Supplementary Note: Sequence variants of a nanobody modelled against a DUF35 domain-containing protein

The target is a DUF35 domain-containing protein from Thermoprotei, and the binder is a nanobody, numbered sequentially along the chain rather than by an antibody scheme.

Target sequence: MVRVQVCRRCGRINLPFKYRCKCGSREFDYIEMNIEGTLVATTKIFITPKGYPSPLLVGLVDAGNLKLLVRLEEEAPVGNVIEVVQADGGVLVGRPKKLVTDGS

Starting nanobody, the first parent: EVQLVESGGGLVQPGGSLRLSCTTSTSLSNINIIGWYRQAPGKQRELVASISRADYPRYADSMKGRFTISRDNARNTVFLEMNNLTTEDTAVYYCNAIARSPRRGYGLYWGQGTQVTVSS

Predicted starting complex, target first:
Amino acid sequence: MVRVQVCRRCGRINLPFKYRCKCGSREFDYIEMNIEGTLVATTKIFITPKGYPSPLLVGLVDAGNLKLLVRLEEEAPVGNVIEVVQADGGVLVGRPKKLVTDGS
Amino acid sequence: EVQLVESGGGLVQPGGSLRLSCTTSTSLSNINIIGWYRQAPGKQRELVASISRADYPRYADSMKGRFTISRDNARNTVFLEMNNLTTEDTAVYYCNAIARSPRRGYGLYWGQGTQVTVSS
Repeated sequence: MVRVQVCRRCGRINLPFKYRCKCGSREFDYIEMNIEGTLVATTKIFITPKGYPSPLLVGLVDAGNLKLLVRLEEEAPVGNVIEVVQADGGVLVGRPKKLVTDGS
Repeated sequence: EVQLVESGGGLVQPGGSLRLSCTTSTSLSNINIIGWYRQAPGKQRELVASISRADYPRYADSMKGRFTISRDNARNTVFLEMNNLTTEDTAVYYCNAIARSPRRGYGLYWGQGTQVTVSS
């Protein structure tokens, strides 16, 4: 589950949170939602903040209407489906899902 | 799980009109935002139109004035009326929603898409 900001006027999803939506509204709802997307880029960071493993696996996840920068729990190839969750402290974590082969 | 089913796509001549429908398996009262994205071959998926729970429509700038999004709560259906179509509107059109399900809370859902082809 990820806590996201949704504009009450136009429905834009903001993460990180904004004081004012692109449409000009300052009225928001905050919801927790399940997010899955496609890994479109990945990298390793060897000099890491305190409390983070080294190397830190980072991925950019494209959920269509959201692009999220996440810490990957494990290496995954670009194109893999990633479940996004929010850990303690609001950190976005990506969990690679096992691909379901459908023969297409 | 929430299902979104698109219909109404097809072949139309330039200048023509189409009405797309997206029927949901849940009440529209469970949906925060629902709308349409499209993807043409070799292009990125782009927003076409969306409608919020507050009945606020949003349109991509290139579609403003030609497309109208609406919803029918009694039929759990969202419509996209597309007028004055051009070949540049040729794409697969996808329904997309942020919806609440009883088991999982809120999630992001996509339909399988419907093909719109504008050709003379």

All structures and rankings described here are the output of a structure prediction model, and none has been tested by experiment.

1. The first variant combined three swaps, I33F in CDR1 with R104G and Y106W in CDR3, and its predicted effect was neutral, so the parent was kept. In the parent, Ile33 packed on target Gly11, Arg104 made a backbone hydrogen bond to target Asn34, and Tyr106 lay against target Ile31 and Met33 while its backbone paired with Asn34. Phe33 kept Gly11 and added target Cys10, Gly104 kept the backbone hydrogen bond, and Trp106 held the same two hydrophobic residues. Elsewhere, binder Tyr37 lost target Asn65 and Tyr56 lost Cys10. The similar ranking may reflect one large aromatic replacing another at position 106.

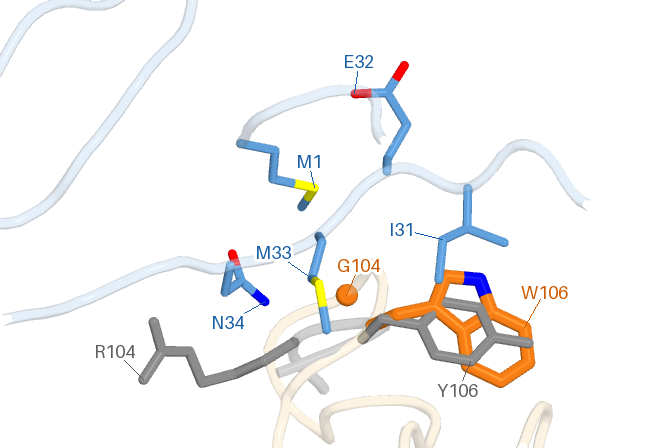
Close-up of Y106W and R104G, with the old side chains in gray, the new ones in orange and target residues Met1, Ile31, Glu32, Met33 and Asn34 in blue. Throughout, dashed lines are the polar contacts of just the one model drawn; the text follows the consensus of the predictions, so the two can differ.

2. The next variant carried R58K in CDR2 with S101L and L108E in CDR3. It was predicted to be strongly deleterious, ranking far below the parent, which stayed in place. Before the swaps, Arg58 packed on target Arg12 despite their shared positive charge, Ser101 had no steady contact with the target, and Leu108 packed on target Ala63. The model gave no dependable placement for the variant, so its contacts cannot be read. One plausible factor is L108E, which put a negative charge where a nonpolar side chain had met Ala63, but the three swaps were not separated.

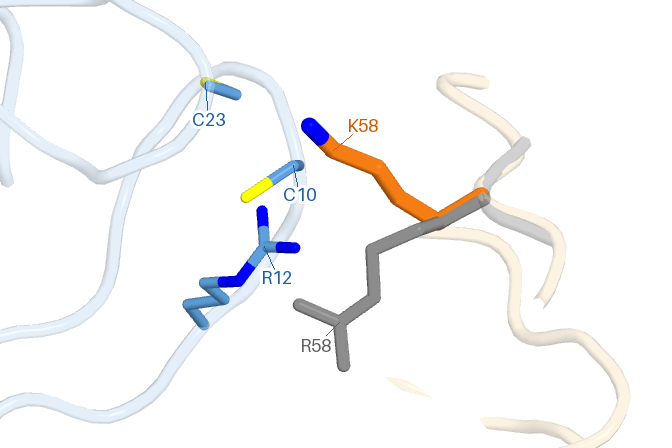
Close-up of R58K, with the variant laid onto the parent's pose and target residues Cys10, Arg12 and Cys23 drawn.

3. A single swap in CDR1, N32Q, ranked better than the parent and was carried forward. Asn32 had made no steady contact with the target. Gln32, one methylene longer with the same amide group, came within reach of target Val6, Asp29 and Ile31, though only lightly. Binder Leu108, in CDR3, also gained packing on target Met33. The extra reach may have contributed to the gain, but such light contacts do not fully explain it.

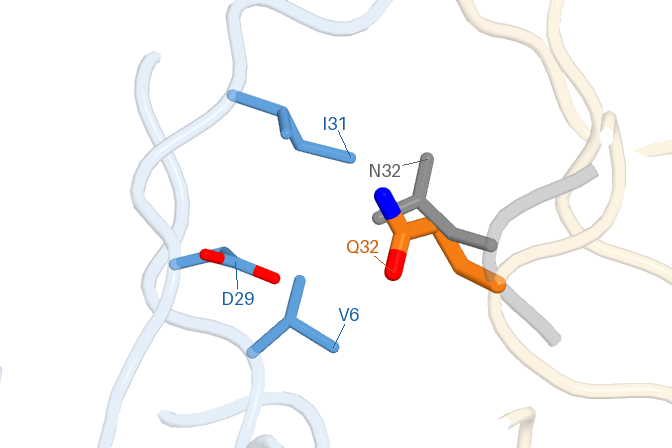
Close-up of N32Q, with target residues Val6, Asp29 and Ile31 drawn.

4. With Gln32 now in the parent, A54L in CDR2 was joined by Y106F and G107L in CDR3. This variant ranked worse and was not adopted. In the parent, Ala54 lightly touched target Arg8 and Arg9, Tyr106 packed on Ile31 and Met33 with backbone pairing to Asn34, and Gly107 sat loosely by Met33 and Asn34. In the variant the binder shifted: Leu54 lost steady contact, Phe106 moved to target Met33, Asn34 and Ile35 with backbone pairing to Ala63 and Asn65, and Leu107 packed on Gly64. Ser52 and Tyr56 both lost Cys10. The bulk added at positions 54 and 107 may have favored the shift, though no single swap can be blamed.

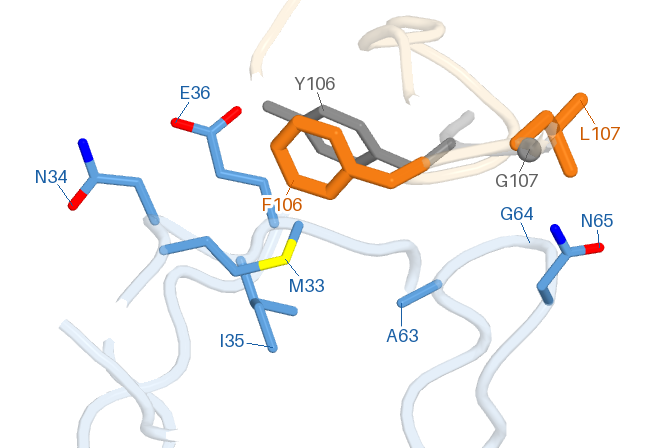
Close-up of Y106F and G107L, with the old binder laid onto the new pose and target residues Met33, Asn34, Ile35, Glu36, Ala63, Gly64 and Asn65 drawn.

5. I31V, a lone swap in CDR1, was predicted to be neutral, and the parent was retained. Neither Ile31 nor Val31 made steady contact with the target. Both are nonpolar and branched, differing by one methylene, so a small change away from the interface would be expected to leave affinity much as it was.

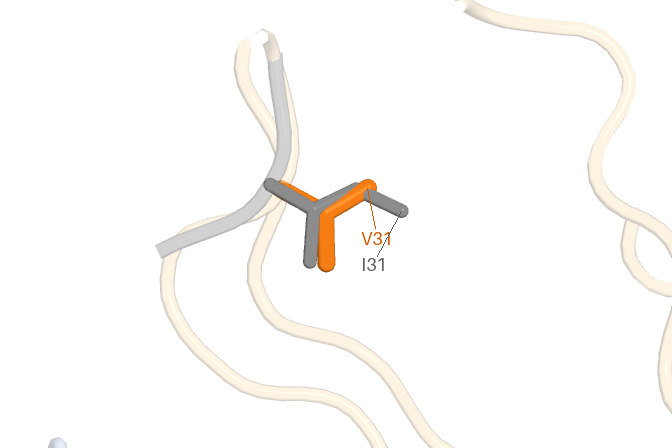
Close-up of I31V, with no target residue close enough to be drawn.

6. Two CDR2 swaps, S52E and Y56W, were tested together with L108R in CDR3. The variant ranked worse, leaving the parent unchanged. Parent Ser52 hydrogen-bonded to the backbone of target Arg9 and packed on Cys10, Tyr56 packed on Arg9 and Cys10, and Leu108 packed on Met33, Ala63 and Asn65. The variant adopted a different pose, in which Glu52 packed on target Ile31, Trp56 had no steady contact, and Arg108 hydrogen-bonded to the backbone of Cys10 while lying near Arg12. That last approach set two positive charges close together, a likely cost, although the separate contributions remain unknown.

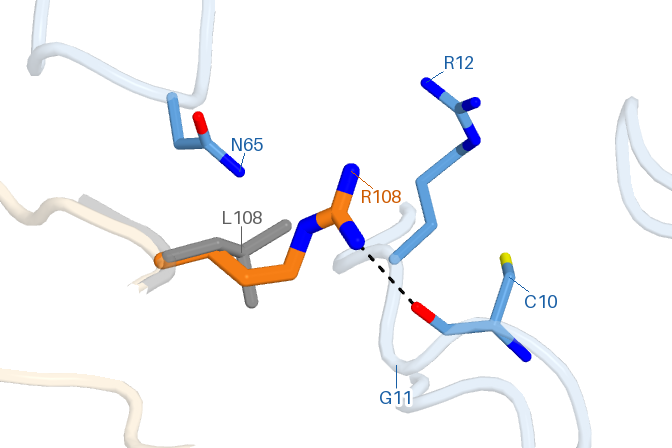
Close-up of L108R, with the old binder laid onto the new pose and target residues Cys10, Gly11, Arg12 and Asn65 drawn.

7. The paired swaps I33F in CDR1 and Y56W in CDR2 were together expected to reduce affinity, and the parent stood. Ile33 had packed on target Gly11, and Tyr56 on Arg9 and Cys10. The predicted pose changed again: Phe33 turned up against target Val6 and Ile31, while Trp56 lost steady contact. The larger indole of tryptophan may not fit where Tyr56 had packed, but Phe33 changed at the same time and could equally have contributed.

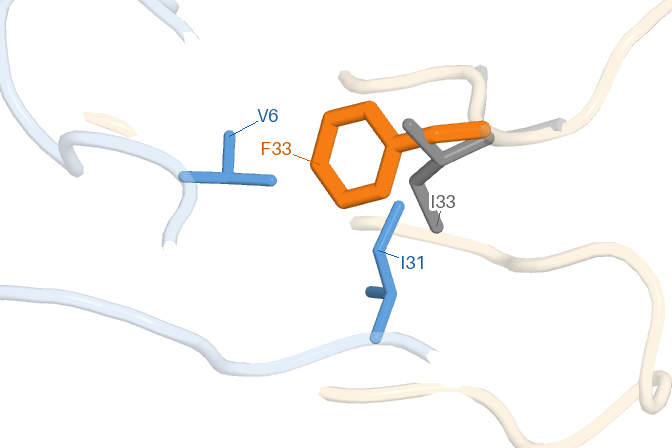
Close-up of I33F, with the old binder laid onto the new pose and target residues Val6 and Ile31 drawn.

8. I33T in CDR1, R58G in CDR2 and G107D in CDR3 came next as a set. The predicted effect was positive, and all three became part of the parent. Thr33 still packed on target Gly11. Arg58 had packed on Cys10 and on the like-charged Arg12, whereas Gly58 only grazed Arg9 and Cys10. Gly107 had made light contact, and Asp107 formed a hydrogen bond to target Asn34. Binder Gln32 also gained a hydrogen bond to Asp29, and Ser50 one to the backbone of Cys10, while Ser52 and Tyr56 lost Cys10. Relief of the repulsion between Arg58 and Arg12 is a reasonable partial explanation, but the swaps were not tested apart.

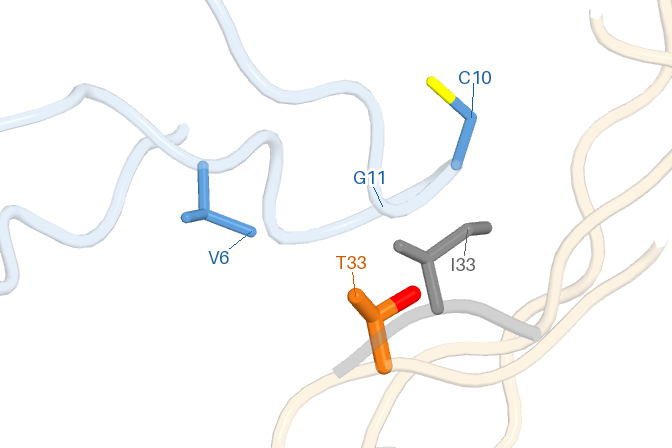
Close-up of I33T, with target residues Val6, Cys10 and Gly11 drawn.

9. Against this new parent, T33A in CDR1 was combined with Y56N and G58N in CDR2. The variant was predicted to destabilize the complex severely and was set aside. In the parent, Thr33 packed on target Gly11, Tyr56 packed on Arg9, and Gly58 lay lightly against Arg9 and Cys10. No reliable placement was predicted afterwards, so the fate of these contacts is unknown. Y56N removed an aromatic ring that had packed on the target, which may have mattered, but the effect cannot be assigned to it alone.

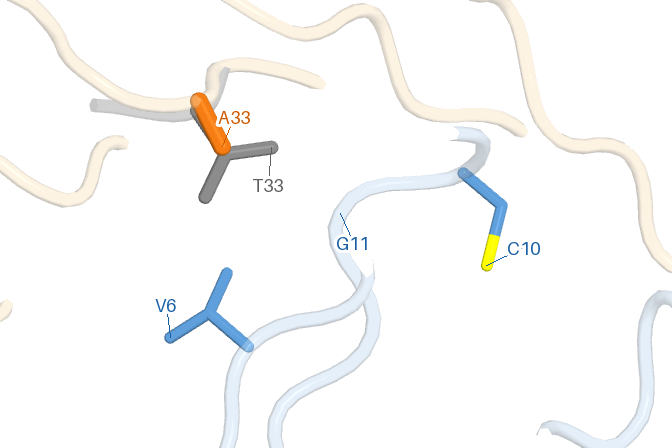
Close-up of T33A, with the variant laid onto the parent's pose and target residues Val6, Cys10 and Gly11 drawn.

10. The swaps P57T and G58T in CDR2 and D107G in CDR3 gave a variant that ranked worse, so the parent carried on. Thr57 lost the light touch that Pro57 had made on target Arg9. Thr58 gained packing on Cys10 and a hydrogen bond to the backbone of Arg9. Gly107, by contrast, gave up Asp107's hydrogen bond to target Asn34, and binder Arg104 lost its packing on Met1. The missing polar side chain at position 107 may have outweighed the gains in CDR2, though the combination leaves this open.

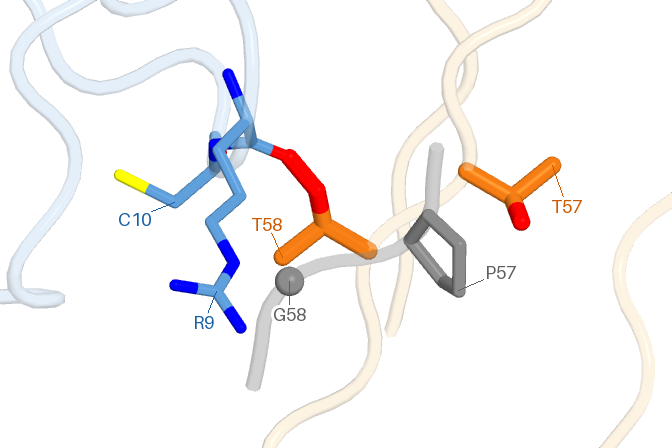
Close-up of G58T and P57T, with target residues Arg9 and Cys10 drawn.

11. D107E, a single CDR3 swap, had a negative predicted effect and was not kept. Asp107 hydrogen-bonded to target Asn34, and Glu107 preserved that bond and added packing on the same residue. Around it, however, binder Leu47 lost Arg12, Arg104 lost Met1 and Leu108 lost Asn65. Because charge and hydrogen bond were both retained, the extra length of glutamate is the likelier source of the trouble.

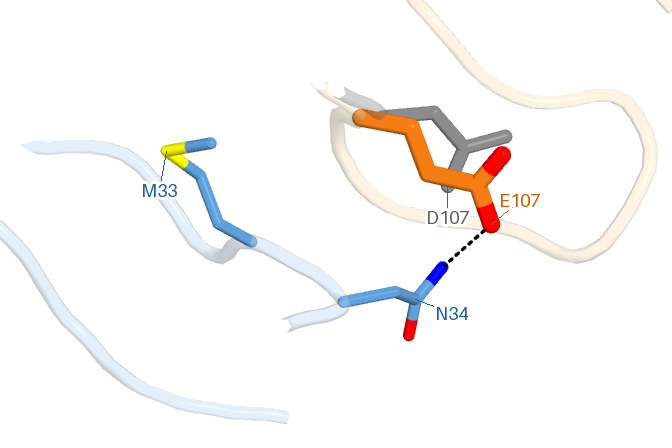
Close-up of D107E, with target residues Met33 and Asn34 drawn.

12. S50D and P57G in CDR2 were introduced with S101F in CDR3, and the variant ranked far worse than the parent, which remained the reference. Ser50 had hydrogen-bonded to the backbone of target Cys10, while Pro57 and Ser101 had made only light contact with Arg9 and Asn34, respectively. The model could not place the variant with confidence, so no new contacts can be described. Asp50 brought both charge and size to a site that had held a small neutral side chain, a possible but unproven cause.

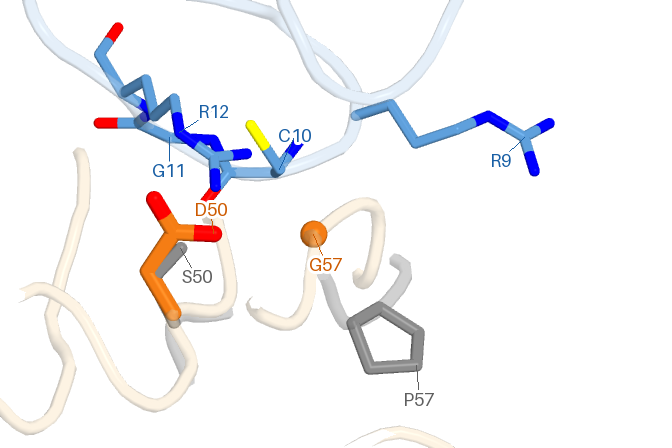
Close-up of S50D and P57G, with the variant laid onto the parent's pose and target residues Arg9, Cys10, Gly11 and Arg12 drawn.

13. T33I in CDR1, which restored the starting residue, was paired with G58E in CDR2. The pair was predicted to stabilize the complex, and both swaps entered the parent. Ile33 packed on target Gly11 just as Thr33 had. Gly58 had only grazed Arg9 and Cys10, whereas Glu58 packed on Cys10 and formed a salt bridge with Arg12. Ser52 and Tyr56 regained Cys10, while Gln32 and Ser50 lost their hydrogen bonds to Asp29 and the Cys10 backbone. The opposite charges of Glu58 and Arg12 offer a natural explanation, with T33I's share undetermined.

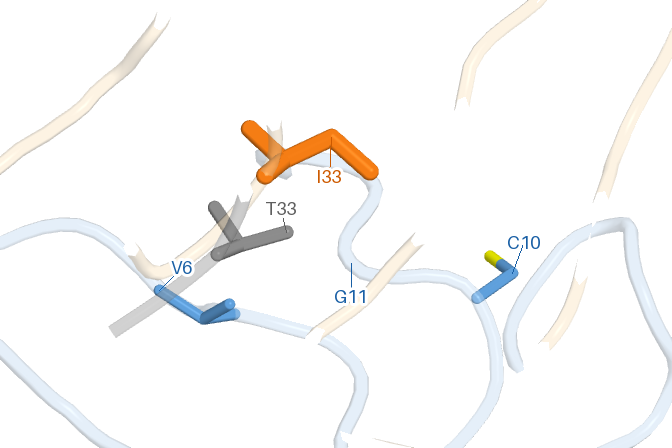
Close-up of T33I, with target residues Val6, Cys10 and Gly11 drawn.

14. I33L in CDR1 joined R104K and G105D in CDR3, and the result was predicted to be strongly deleterious; the parent was kept. Leu33 maintained the packing on target Gly11. Asp105 gained packing on Met1 and a hydrogen bond to Asn34, where Gly105 had made only light contact. Lys104, however, lost both Arg104's packing on Met1 and its backbone hydrogen bond to Asn34. Lysine keeps the positive charge, so charge alone does not account for the loss, and the contacts do not fully explain so large a drop.

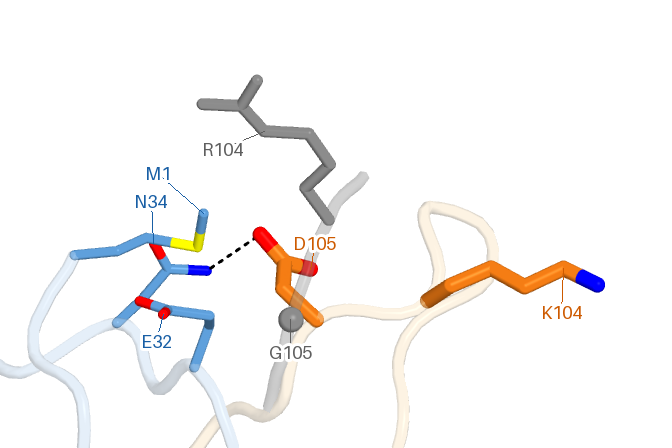
Close-up of G105D and R104K, with target residues Met1, Glu32 and Asn34 drawn.

15. Y106T, made alone in CDR3, was expected to reduce affinity greatly, and the parent was retained. Tyr106 had packed on target Ile31, with backbone pairing to Glu32 and Asn34. Thr106 touched Ile31 and Met33 but kept only the pairing with Asn34. Binder Arg104 also lost Met1, and Asp107 lost its hydrogen bond to Asn34. Since this was the only swap, the drop can be assigned to it, and the loss of a large aromatic side chain is the most likely reason.

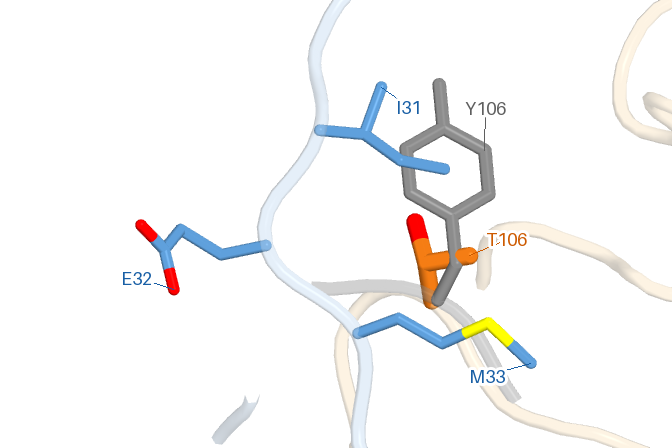
Close-up of Y106T, with target residues Ile31, Glu32 and Met33 drawn.

16. I31V was then made in the newer parent, where it again ranked about the same and was not adopted. As before, neither side chain at this CDR1 position made steady contact with the target. The neutral prediction is consistent with a minor change in nonpolar bulk outside the interface.

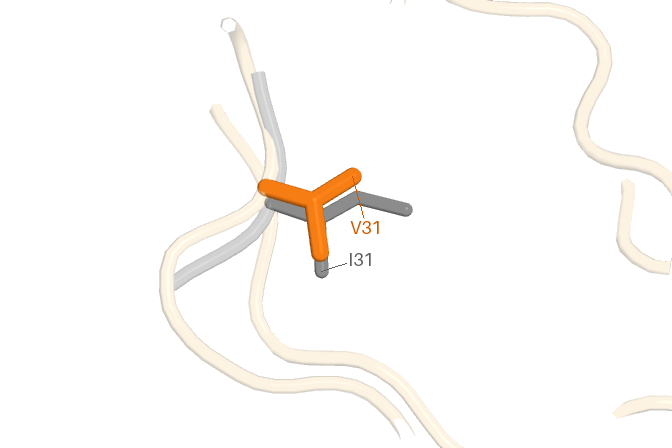
Close-up of I31V in the newer parent, with no target residue close enough to be drawn.

17. Y56F in CDR2 was combined with D107T and L108I in CDR3. The variant ranked better, and its three swaps were carried forward. Phe56 packed on target Arg9 and Cys10 exactly as Tyr56 had, and Thr107 preserved the hydrogen bond to Asn34 without Asp107's charge. Leu108 had only brushed Ala63, Gly64 and Asn65, whereas Ile108 packed on Met33, Ala63 and Asn65. Nearby, binder Asn96 gained a hydrogen bond to Asn65, and Ile98 packed on it. Fuller nonpolar packing by Ile108 may have helped, but the three effects were not isolated.

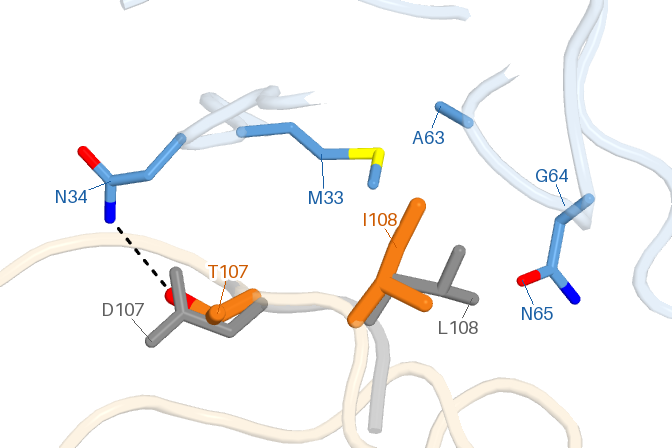
Close-up of L108I and D107T, with target residues Met33, Asn34, Ala63, Gly64 and Asn65 drawn.

18. R104H, G105W and I108M, all in CDR3, produced a variant that ranked far worse, and the parent was left as it stood. His104 lost both Arg104's packing on target Met1 and its backbone hydrogen bond to Asn34. Trp105 packed on Met1, where Gly105 had made only light contact. Met108 kept Met33 but gave up Ala63 and Asn65, and binder Asn96 and Ile98 also lost Asn65. Methionine's more flexible side chain may suit this site less well than isoleucine, although the drop belongs to the set as a whole.

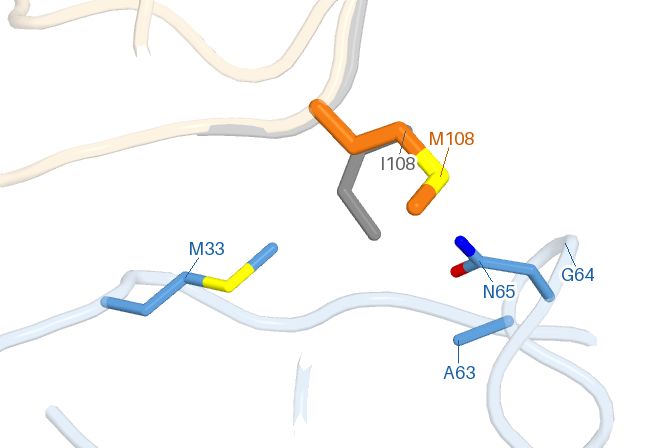
Close-up of I108M, with target residues Met33, Ala63, Gly64 and Asn65 drawn.

The best-ranked design was therefore the parent left by variant 17. It differs from the starting nanobody by N32Q, Y56F, R58E, G107T and L108I, and it ranked far better than that start.

Final sequence: EVQLVESGGGLVQPGGSLRLSCTTSTSLSNIQIIGWYRQAPGKQRELVASISRADFPEYADSMKGRFTISRDNARNTVFLEMNNLTTEDTAVYYCNAIARSPRRGYTIYWGQGTQVTVSS

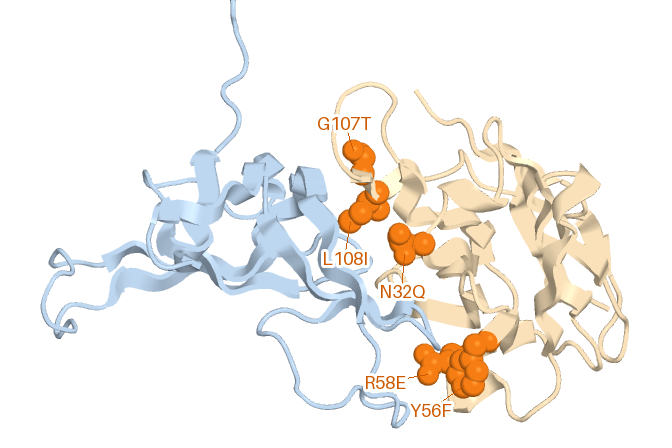
The whole final complex, with the target in pale blue, the binder in pale orange and the side chains that differ from the start shown as orange spheres.

What this target wants from a binder, as far as the predictions go, is a CDR2 that suits Arg9, Cys10 and Arg12, and a CDR3 that lies along Ile31 to Asn34 and reaches Ala63 to Asn65. At position 58 they favor glutamate, which can pair with target Arg12. Lysine, asparagine and threonine there appeared only in variants that ranked worse, always with other swaps. Position 56 favors phenylalanine or tyrosine against Arg9 and Cys10; tryptophan and asparagine both came in losing combinations. Ser52 is worth keeping for its hydrogen bond to the Arg9 backbone, though its replacement was never tested alone.

In CDR3, position 106 carries the clearest lesson: threonine alone was strongly unfavorable, so a large aromatic is preferred. Tyrosine served throughout, tryptophan was tolerated in one combination, and phenylalanine came with a shifted pose. Position 107 favors a short side chain able to hydrogen-bond to Asn34, such as threonine or aspartate, and glutamate alone ranked worse. Position 108 favors a branched nonpolar residue, isoleucine or leucine, over the charged residues or methionine, again judged from combinations. Arg104 is best left alone, since lysine and histidine lost its contacts in variants that ranked far worse, although glycine was tolerated once.

In CDR1, glutamine at position 32 helped on its own, while isoleucine or threonine suits position 33 beside Gly11. Position 31 can be valine or isoleucine with little expected effect. Ile98 and Trp110 pack on the target in the final model but were never varied, so their importance remains an inference. The main things to avoid are positive charge near Arg12, charge at position 108 and loss of the aromatic at position 106.